# Nanobody edits against a MIF4G domain-containing protein

A lone aspartate on a loop stands out in an otherwise helical, largely hydrophobic site on this target, a MIF4G domain-containing protein from Oxyuridae. All structures and binding outcomes described here were computed, and none was measured. Residues are numbered sequentially along each chain, not by an antibody scheme.

Target sequence: MSENRKQQLQVDALGVLSGIPAEKLADHLHQRWLSDECFYRLPAMILAHLYRVDESDGTLMSCCLMHLLSDFRARDSIRKTSPLMFRNSVKVLAEMFSVYRNFDAVVSECLNVPLFVSLQMLADKTASEKDIQVLAEILSSHGILLSTVKPKLCDDLVIQVRNHLCDSNFTSTTRRLLLKINDLWTYNWELDSAPECILSFYGKTSKEPEEVEPKPQKRFQYMEQESVV

Starting nanobody: QVQLVESGGGLVQPGGSLRLSCAASGFNIKYGILNWYRQVPGQGLEWVTSILLNFNTLYADSVKGRFTVSRDNPKSTVSLQMNSLKPEDTGVYYCMARKPFNPEPQHWGQGTQVTVSS

A model of the two together, with the target as the first chain:
């Protein structure tokens, strides 16, 4: 089957899904993203595809946006009812933030405060080990985007990660994740550019010979540029 | 058909206040980005303020602290409270509505004149 024909079959299948009333589909997605911890990537993937092939899907995206904002307004209640549902809502929010910025930069401004306040909650005084793990996963996946949008707030999150690394009694597995976030921050959220010893510590090894010049440490280079002011 | 109708413009002395209103019909403003623009004499259109779906507001630097935008979704209206008015605020004020994620169509009102002078 040709690549063009596979793409057309995917479009045809998603076209059937877009036949569902936008509000009802958004309600269904919302119920799933709160209850299913593995579902968090799928709503953003669906919206990104429907946006590319069907301009009428702006209604679905608006309905999903209202659900994200509603989840944020209810964040304390959601967290009290189920810490799992709260973690799921923050994971979806991070994925949707990434995608909505490509659709409409003005609309994505609505999500700046919800996203960063929710991320800070995952690192607050009542944070569980699972909350910190989710924060670390989100920073690992979206750190370069977050540091581009709100560099000061992103740095504040990294400081909170350092506080938990120092003060919290978490397992060594979690402490490795927190340490990884600090290394990612140091190497501008691109761990593959880190020295071999860092890659080996996290279970990534480069067995390929270094036949070309060594990779520079970009974090120190950027810090020198910032200190000029 | 979508209609936006501005009202509340007029003549006011420097330091005074005006409240503009924009009534929308044929457009569900609940799902809209609502904007105010102005045309200052001898210049093109200038963005003034936007109010988003979650009631977040954005302001041009020239009006921050003096202007306040609000929306009333049940009444299908957007309002602009203008305080501490200056002669440079003189112009025709337009409301504009669009859906998020769709730069078109943009729905424009006919405009309302604001004049700030002694």
């Amino acid at each position: 089957m040709s690549e063009n024909r596979k793409q057309q079959l995917q479009v045809d299948a998603l076209g059937v899904l877009s036949g569902i009333p936008a509000e009802k589909l958004a309600d269904h997605l919302h119920q799933r993203w709160l209850s299913d911890e593995c579902f968090y990537r799928l709503p953003a993937m669906i919206l990104a595809h429907l946006y590319r092939v069907d301009e009428s899907d702006g209604t679905l995206m608006s309905c999903c946006l209202m659900h994200l904002l509603s989840d944020f307004r209810a964040r304390d209640s959601i967290r009290k009812t189920s810490p799992l549902m709260f973690r799921n809502s923050v994971k979806v929010l991070a994925e949707m933030f990434s995608v909505y910025r490509n659709f409409d930069a003005v609309v994505s401004e609505c999500l700046n405060v919800p996203l960063f306040v929710s991320l800070q909650m995952l690192a607050d005084k009542t944070a569980s080990e699972k909350d910190i793990q989710v924060l670390a996963e989100i920073l690992s996946s979206h750190g370069i985007l977050l540091s581009t949008v709100k560099p000061k707030l992103c740095d504040d999150l990294v400081i909170q990660v350092r506080n938990h690394l120092c003060d919290s009694n978490f397992t060594s597995t979690t402490r490795r994740l927190l340490l990884k976030i600090n290394d990612l921050w140091t190497y501008n959220w691109e761990l593959d550019s880190a020295p071999e010893c860092i890659l080996s510590f996290y279970g990534k090894t480069s067995k390929e010979p270094e036949e070309v010049e060594p990779k520079p440490q970009k974090r120190f280079q950027y810090m020198e540029q910032e200190s000029v002011v | 058909q979508v209609q936006l109708v501005e009202s509340g413009g007029g003549l006011v002395q420097p330091g005074g206040s005006l409240r503009l209103s924009c009534a929308a019909s044929g457009f569900n403003i609940k799902y809209g980005i609502l904007n105010w623009y102005r045309q200052v004499p001898g210049q093109g259109l200038e963005w003034v303020t936007s109010i988003l779906l979650n009631f977040n507001t954005l302001y041009a630097d020239s009006v921050k602290g003096r202007f306040t935008v609000s929306r009333d979704n049940p009444k299908s209206t957007v309002s602009l409270q203008m305080n501490s008015l200056k002669p440079e605020d003189t112009g025709v004020y337009y409301c504009m509505a669009r859906k998020p994620f769709n730069p078109e169509p943009q729905h424009w009102g006919q405009g309302t004149q604001v004049t700030v002078s002694s």

In the starting model, the binder's CDR3 met that aspartate, Asp104, through a salt bridge from Arg98 and a backbone hydrogen bond from Phe101. The Phe101 ring lay among target Met61, Tyr100, Phe103 and Val107, while CDR2 covered target Ser62, Met66, Leu69 and Cys110.

## 1. Leu53 to Pro

This CDR2 edit was predicted to weaken binding. Leu53 had rested against target Ser62 and Met66, and the variant could not be placed reliably. Proline has less reach and restricts the backbone, either of which may have mattered.

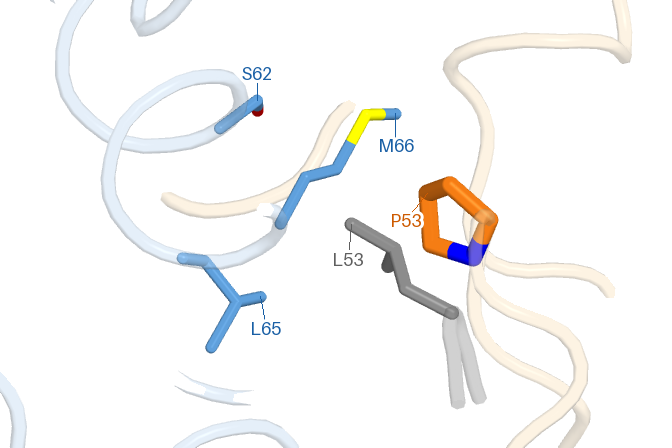
Binder Leu53 to Pro near target Ser62, Leu65 and Met66, with the old side chain gray, the new one orange and target residues blue. Only one of the repeated predictions is pictured each time, with dashes for its possible hydrogen bonds; only those that persist from model to model count as bonds in the text.

## 2. Asn54 to His, Asn56 to Arg and Lys99 to Tyr

The variant ranked worse than the starting design. In CDR2, Asn54 had lain against target Leu69 and Asn56 had grazed Cys110; in CDR3, Lys99 had only brushed target Thr59. With three larger side chains and no dependable model of the complex, the loss could not be assigned to any one edit.

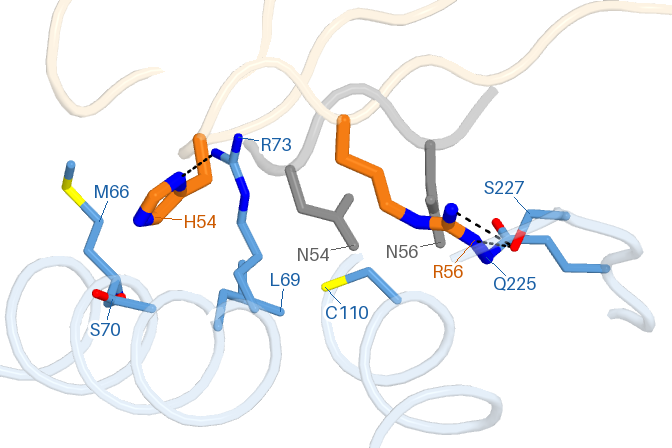
Binder Asn54 to His and Asn56 to Arg, near target Met66, Leu69, Arg73 and Cys110.

## 3. Leu52 to Phe

Predicted binding was weaker. Leu52, in CDR2, had contacted target Cys110, whereas the variant's position was uncertain. Both side chains are hydrophobic, so the ring's bulk or flat shape may have been the problem.

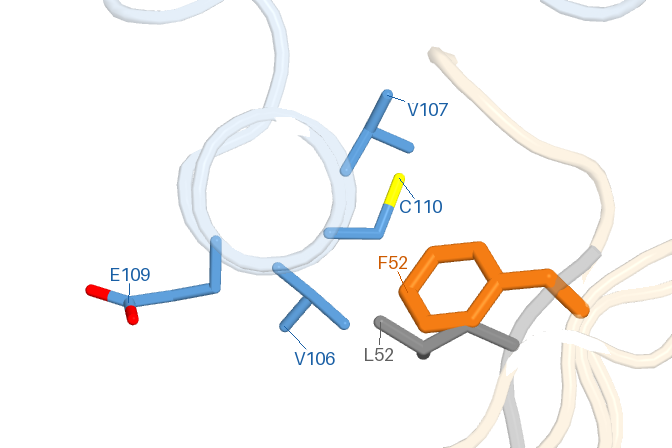
Binder Leu52 to Phe beside target Val106, Val107, Glu109 and Cys110.

## 4. Arg98 to Tyr

This CDR3 edit was predicted to be beneficial, and the variant became the running best. The salt bridge to target Asp104 gave way to a hydrogen bond and packing against the same residue. Tyrosine may suit an acid bordered by valines because it offers a hydroxyl on a rigid, largely nonpolar ring.

Binder Phe101 gained target Ser62 but lost its packing and hydrogen bond with Asp104, and binder Ile33 left target Val107.

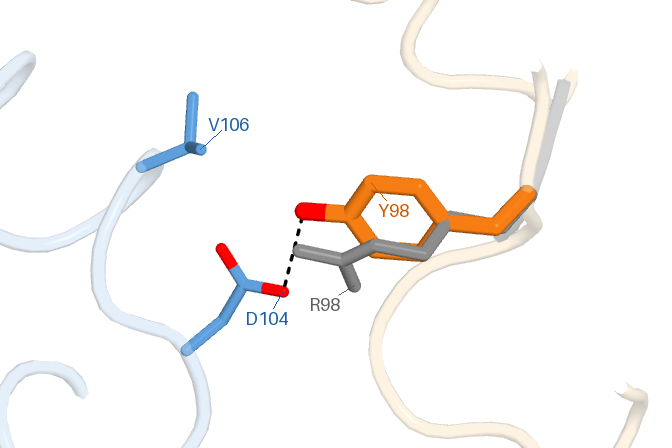
Binder Arg98 to Tyr beside target Asp104 and Val106.

## 5. Asn102 to Lys

The edit was predicted to be neutral and was not retained. At this CDR3 position, asparagine had skimmed target Gly58, while lysine lay against target Asp57. Despite the opposite charges, no salt bridge appeared.

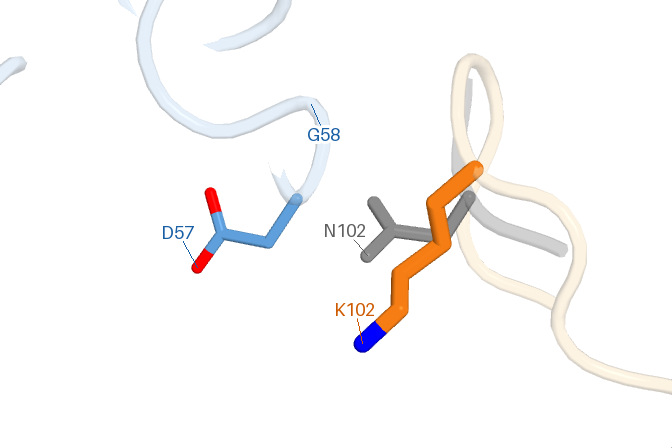
Binder Asn102 to Lys near target Asp57 and Gly58.

## 6. Tyr98 to Phe

Predicted binding was much weaker than for the running best. The edit removed only the hydroxyl that had bonded to target Asp104, yet no credible arrangement of the complex remained. Since arginine had also engaged Asp104, the position probably needs a hydrogen-bond donor.

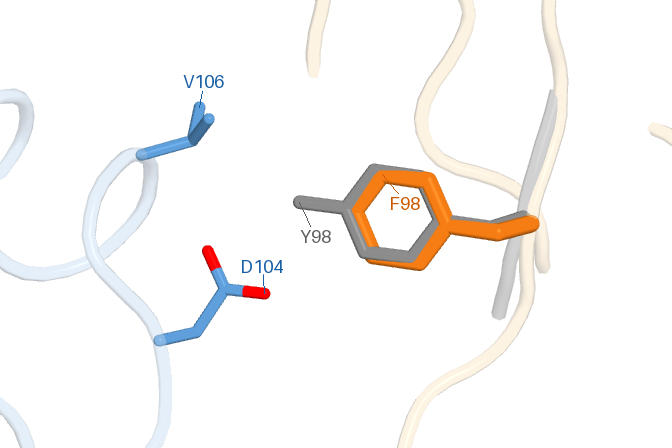
Binder Tyr98 to Phe near target Asp104 and Val106, with the variant overlaid on the earlier design's pose.

## 7. Leu58 to Val, Tyr98 to Phe and Phe101 to Ala

Together these edits ranked worse and left the binding geometry unresolved. Leu58, in CDR2, had touched target Glu109, Tyr98 had bonded to Asp104, and Phe101 had contacted Met61, Ser62, Tyr100, Phe103 and Val107. The Tyr98 edit was already unfavorable alone, so the other two could not be judged separately.

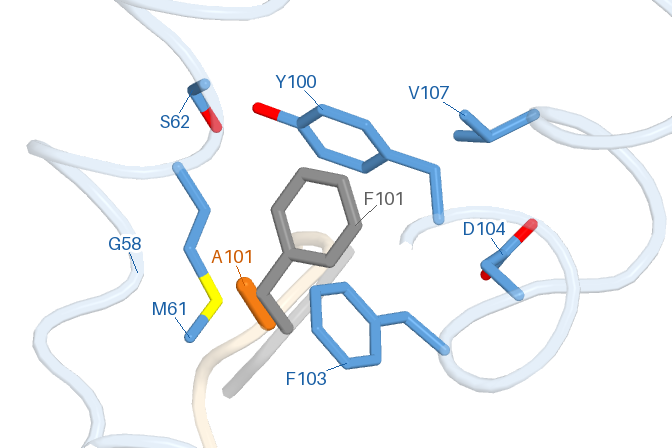
Binder Phe101 to Ala among target Met61, Tyr100, Phe103 and Val107, with the variant superimposed on the earlier design's pose.

## 8. Tyr31 to Val, Leu52 to Lys and Asn102 to Arg

This combination was predicted to be strongly deleterious. Tyr31, in CDR1, had hydrogen-bonded to target Glu23, Leu52 had leaned on Val106 and Cys110, and Asn102 had hardly reached Gly58. The variant had no trustworthy placement. Losing a hydroxyl and bringing charge to a hydrophobic contact were both plausible causes, but neither was isolated.

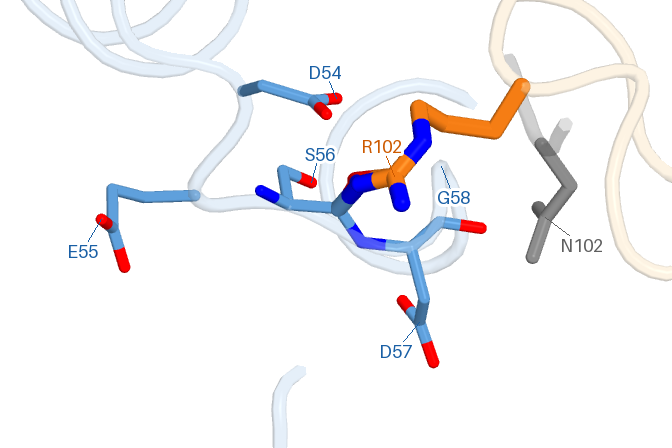
Binder Asn102 to Arg beside the target stretch from Asp54 to Gly58.

## 9. Leu53 to Val

Valine ranked worse than leucine here. The earlier contact was with target Met66, and the new complex was too uncertain to interpret. Valine, like proline, is shorter than leucine, which suggested that reach matters.

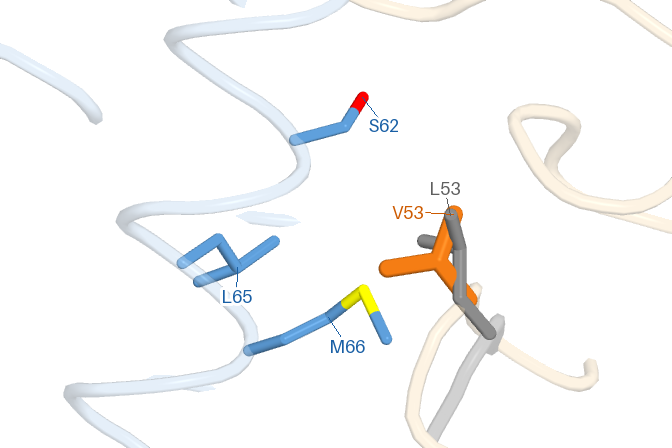
Binder Leu53 to Val near target Ser62, Leu65 and Met66.

## 10. Ile33 to Leu

This CDR1 edit was predicted to weaken binding sharply. Ile33 had sat against target Val106, and its isomer yielded no convincing complex. Branching may matter, but that single contact did not explain so large a loss.

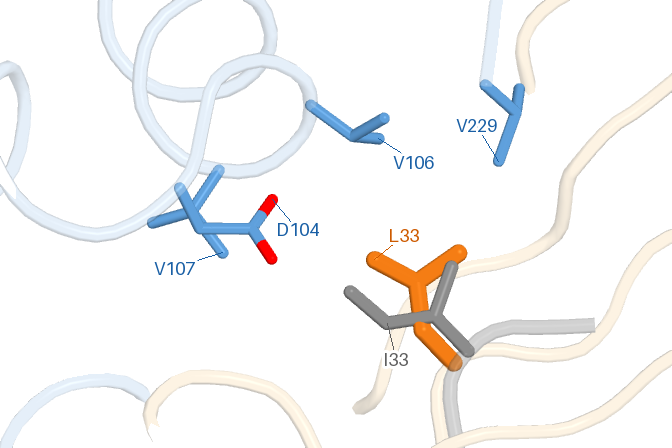
Binder Ile33 to Leu near target Asp104, Val106 and Val107.

## 11. Lys99 to Ile

Predicted binding was stronger, and the edit was carried into the running best. Neither side chain held a steady target contact, but the binder shifted. Tyr98 gained target Val106, and Phe101 recovered its packing and backbone hydrogen bond with Asp104. Binder Ile33 and Leu52 left Val106, and Asn56 left Cys110. The benefit was probably indirect, perhaps through the shape of CDR3.

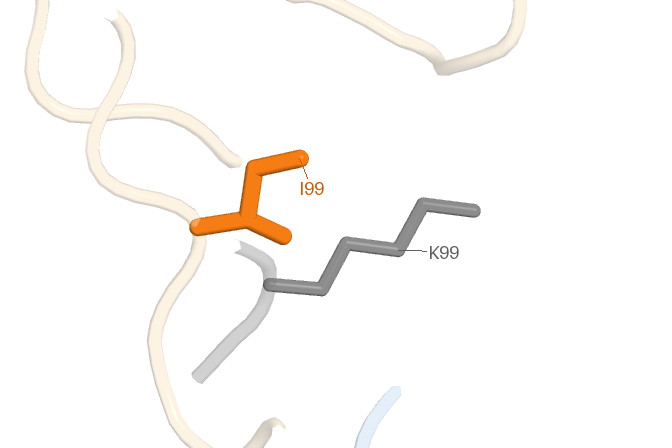
Binder Lys99 to Ile, with no target residue close enough to be drawn.

## 12. Leu52 to Ile, Asn54 to Asp and Asn102 to Lys

The variant ranked far better, and all three edits entered the running best. Ile52 kept the contact with target Cys110. Asp54 preserved the backbone hydrogen bond to target Arg73 while trading Leu69 for Met66. Lys102 made no steady contact, where asparagine had grazed target Asp57.

The unedited binder Phe55 now settled against target Leu69, Phe72 and Arg73, a plausible source of the gain. The earlier neutral result for Lys102 pointed toward the CDR2 edits, although neither was tested alone.

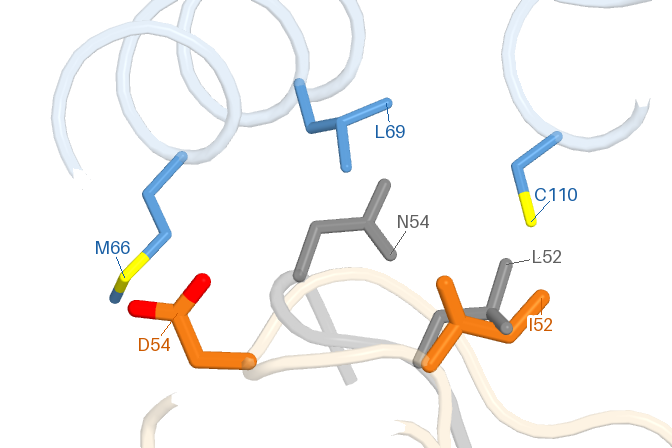
Binder Asn54 to Asp and Leu52 to Ile near target Met66, Leu69 and Cys110.

## 13. Leu53 to Pro, Leu58 to Val and Phe101 to Met

Predicted binding was far weaker with these edits, and no reliable pose emerged. Leu53 had contacted target Leu65 and Met66, Leu58 had no steady partner, and Phe101 had occupied the pocket around target Met61, Tyr100 and Phe103. Two hydrophobic contacts changed at once, so their effects could not be separated here.

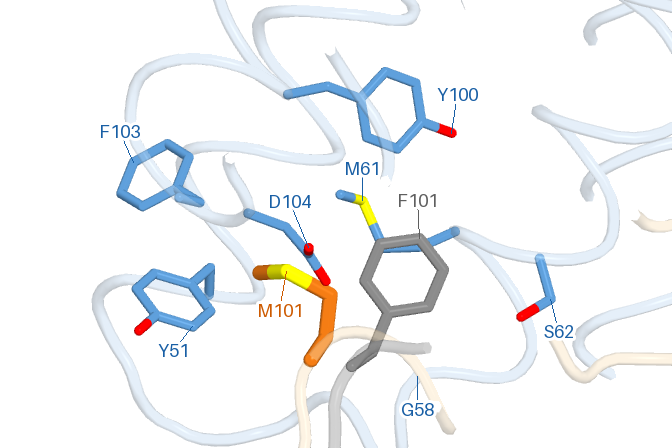
Binder Phe101 to Met among target Met61, Tyr100, Phe103 and Asp104.

## 14. Leu53 to Pro

On the running best, this edit alone was predicted to be deleterious. Leucine had packed against target Leu65 and Met66, but proline only brushed Met66 and Leu69. Binder Ile52 also lost Cys110, and Phe55 lost Leu69 and Phe72, suggesting that Leu53 helps seat the whole of CDR2.

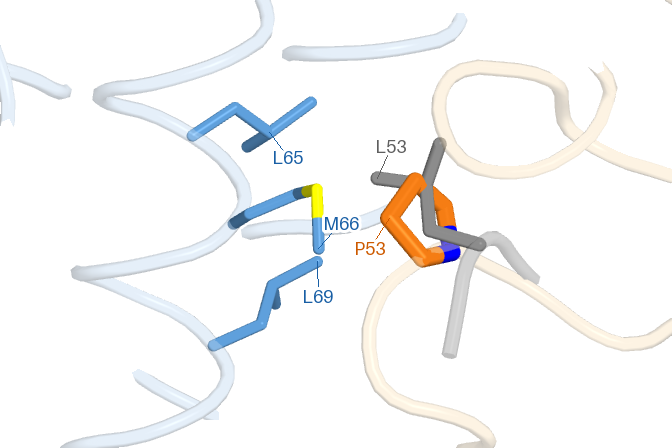
Binder Leu53 to Pro near target Leu65, Met66 and Leu69.

## 15. Phe101 to Met

The variant ranked far worse than the running best. Phe101 had contacted target Met61, Ser62, Tyr100, Phe103, Asp104 and Val107, while methionine left the binder's placement in doubt. A flexible hydrophobic chain apparently could not replace a flat ring in this partly aromatic pocket.

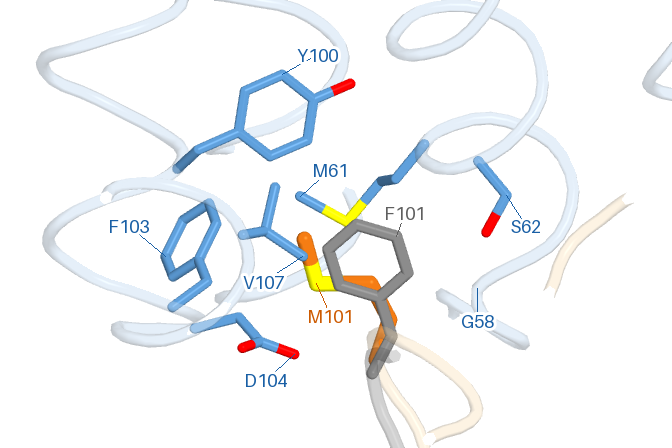
Binder Phe101 to Met surrounded by target Met61, Ser62, Tyr100, Phe103, Asp104 and Val107.

## The best design

Variant 12 was the overall best, carrying Leu52 to Ile, Asn54 to Asp, Arg98 to Tyr, Lys99 to Ile and Asn102 to Lys. It ranked far better than the start, although its predicted interface was only moderately certain.

Final nanobody: QVQLVESGGGLVQPGGSLRLSCAASGFNIKYGILNWYRQVPGQGLEWVTSIILDFNTLYADSVKGRFTVSRDNPKSTVSLQMNSLKPEDTGVYYCMAYIPFKPEPQHWGQGTQVTVSS

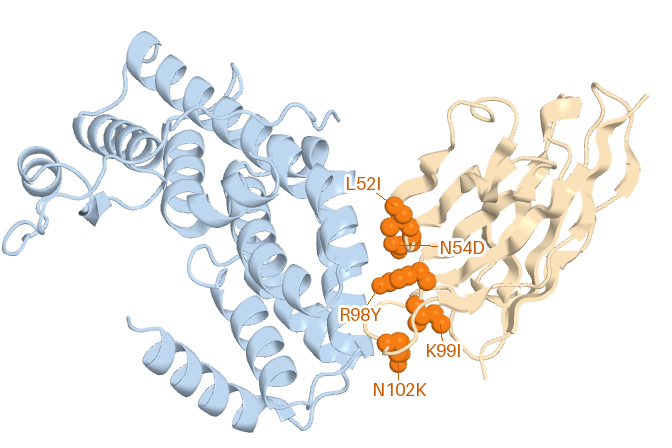
The final complex, with the target pale blue, the binder pale orange and side chains that differ from the start as orange spheres.

## What the predictions favor for this target

In CDR3, the predictions favored an aromatic ring at binder position 101 for the pocket of target Met61, Tyr100, Phe103 and Val107, and a donor at 98, with tyrosine preferred to arginine, for target Asp104. Isoleucine outranked lysine at 99 without steady contact.

In CDR2, they favored leucine at 53 against target Leu65 and Met66, and an aliphatic residue at 52 against Cys110. The best model also had binder Asp54 making a backbone hydrogen bond with target Arg73, Phe55 covering Leu69, Phe72 and Pro114, and CDR1 Tyr31 bonding to Glu23, although none of these was tested singly.

The predictions argued against shortening binder Leu53, placing phenylalanine at 52, removing the Tyr98 hydroxyl, replacing the Phe101 ring, or exchanging Ile33 for leucine.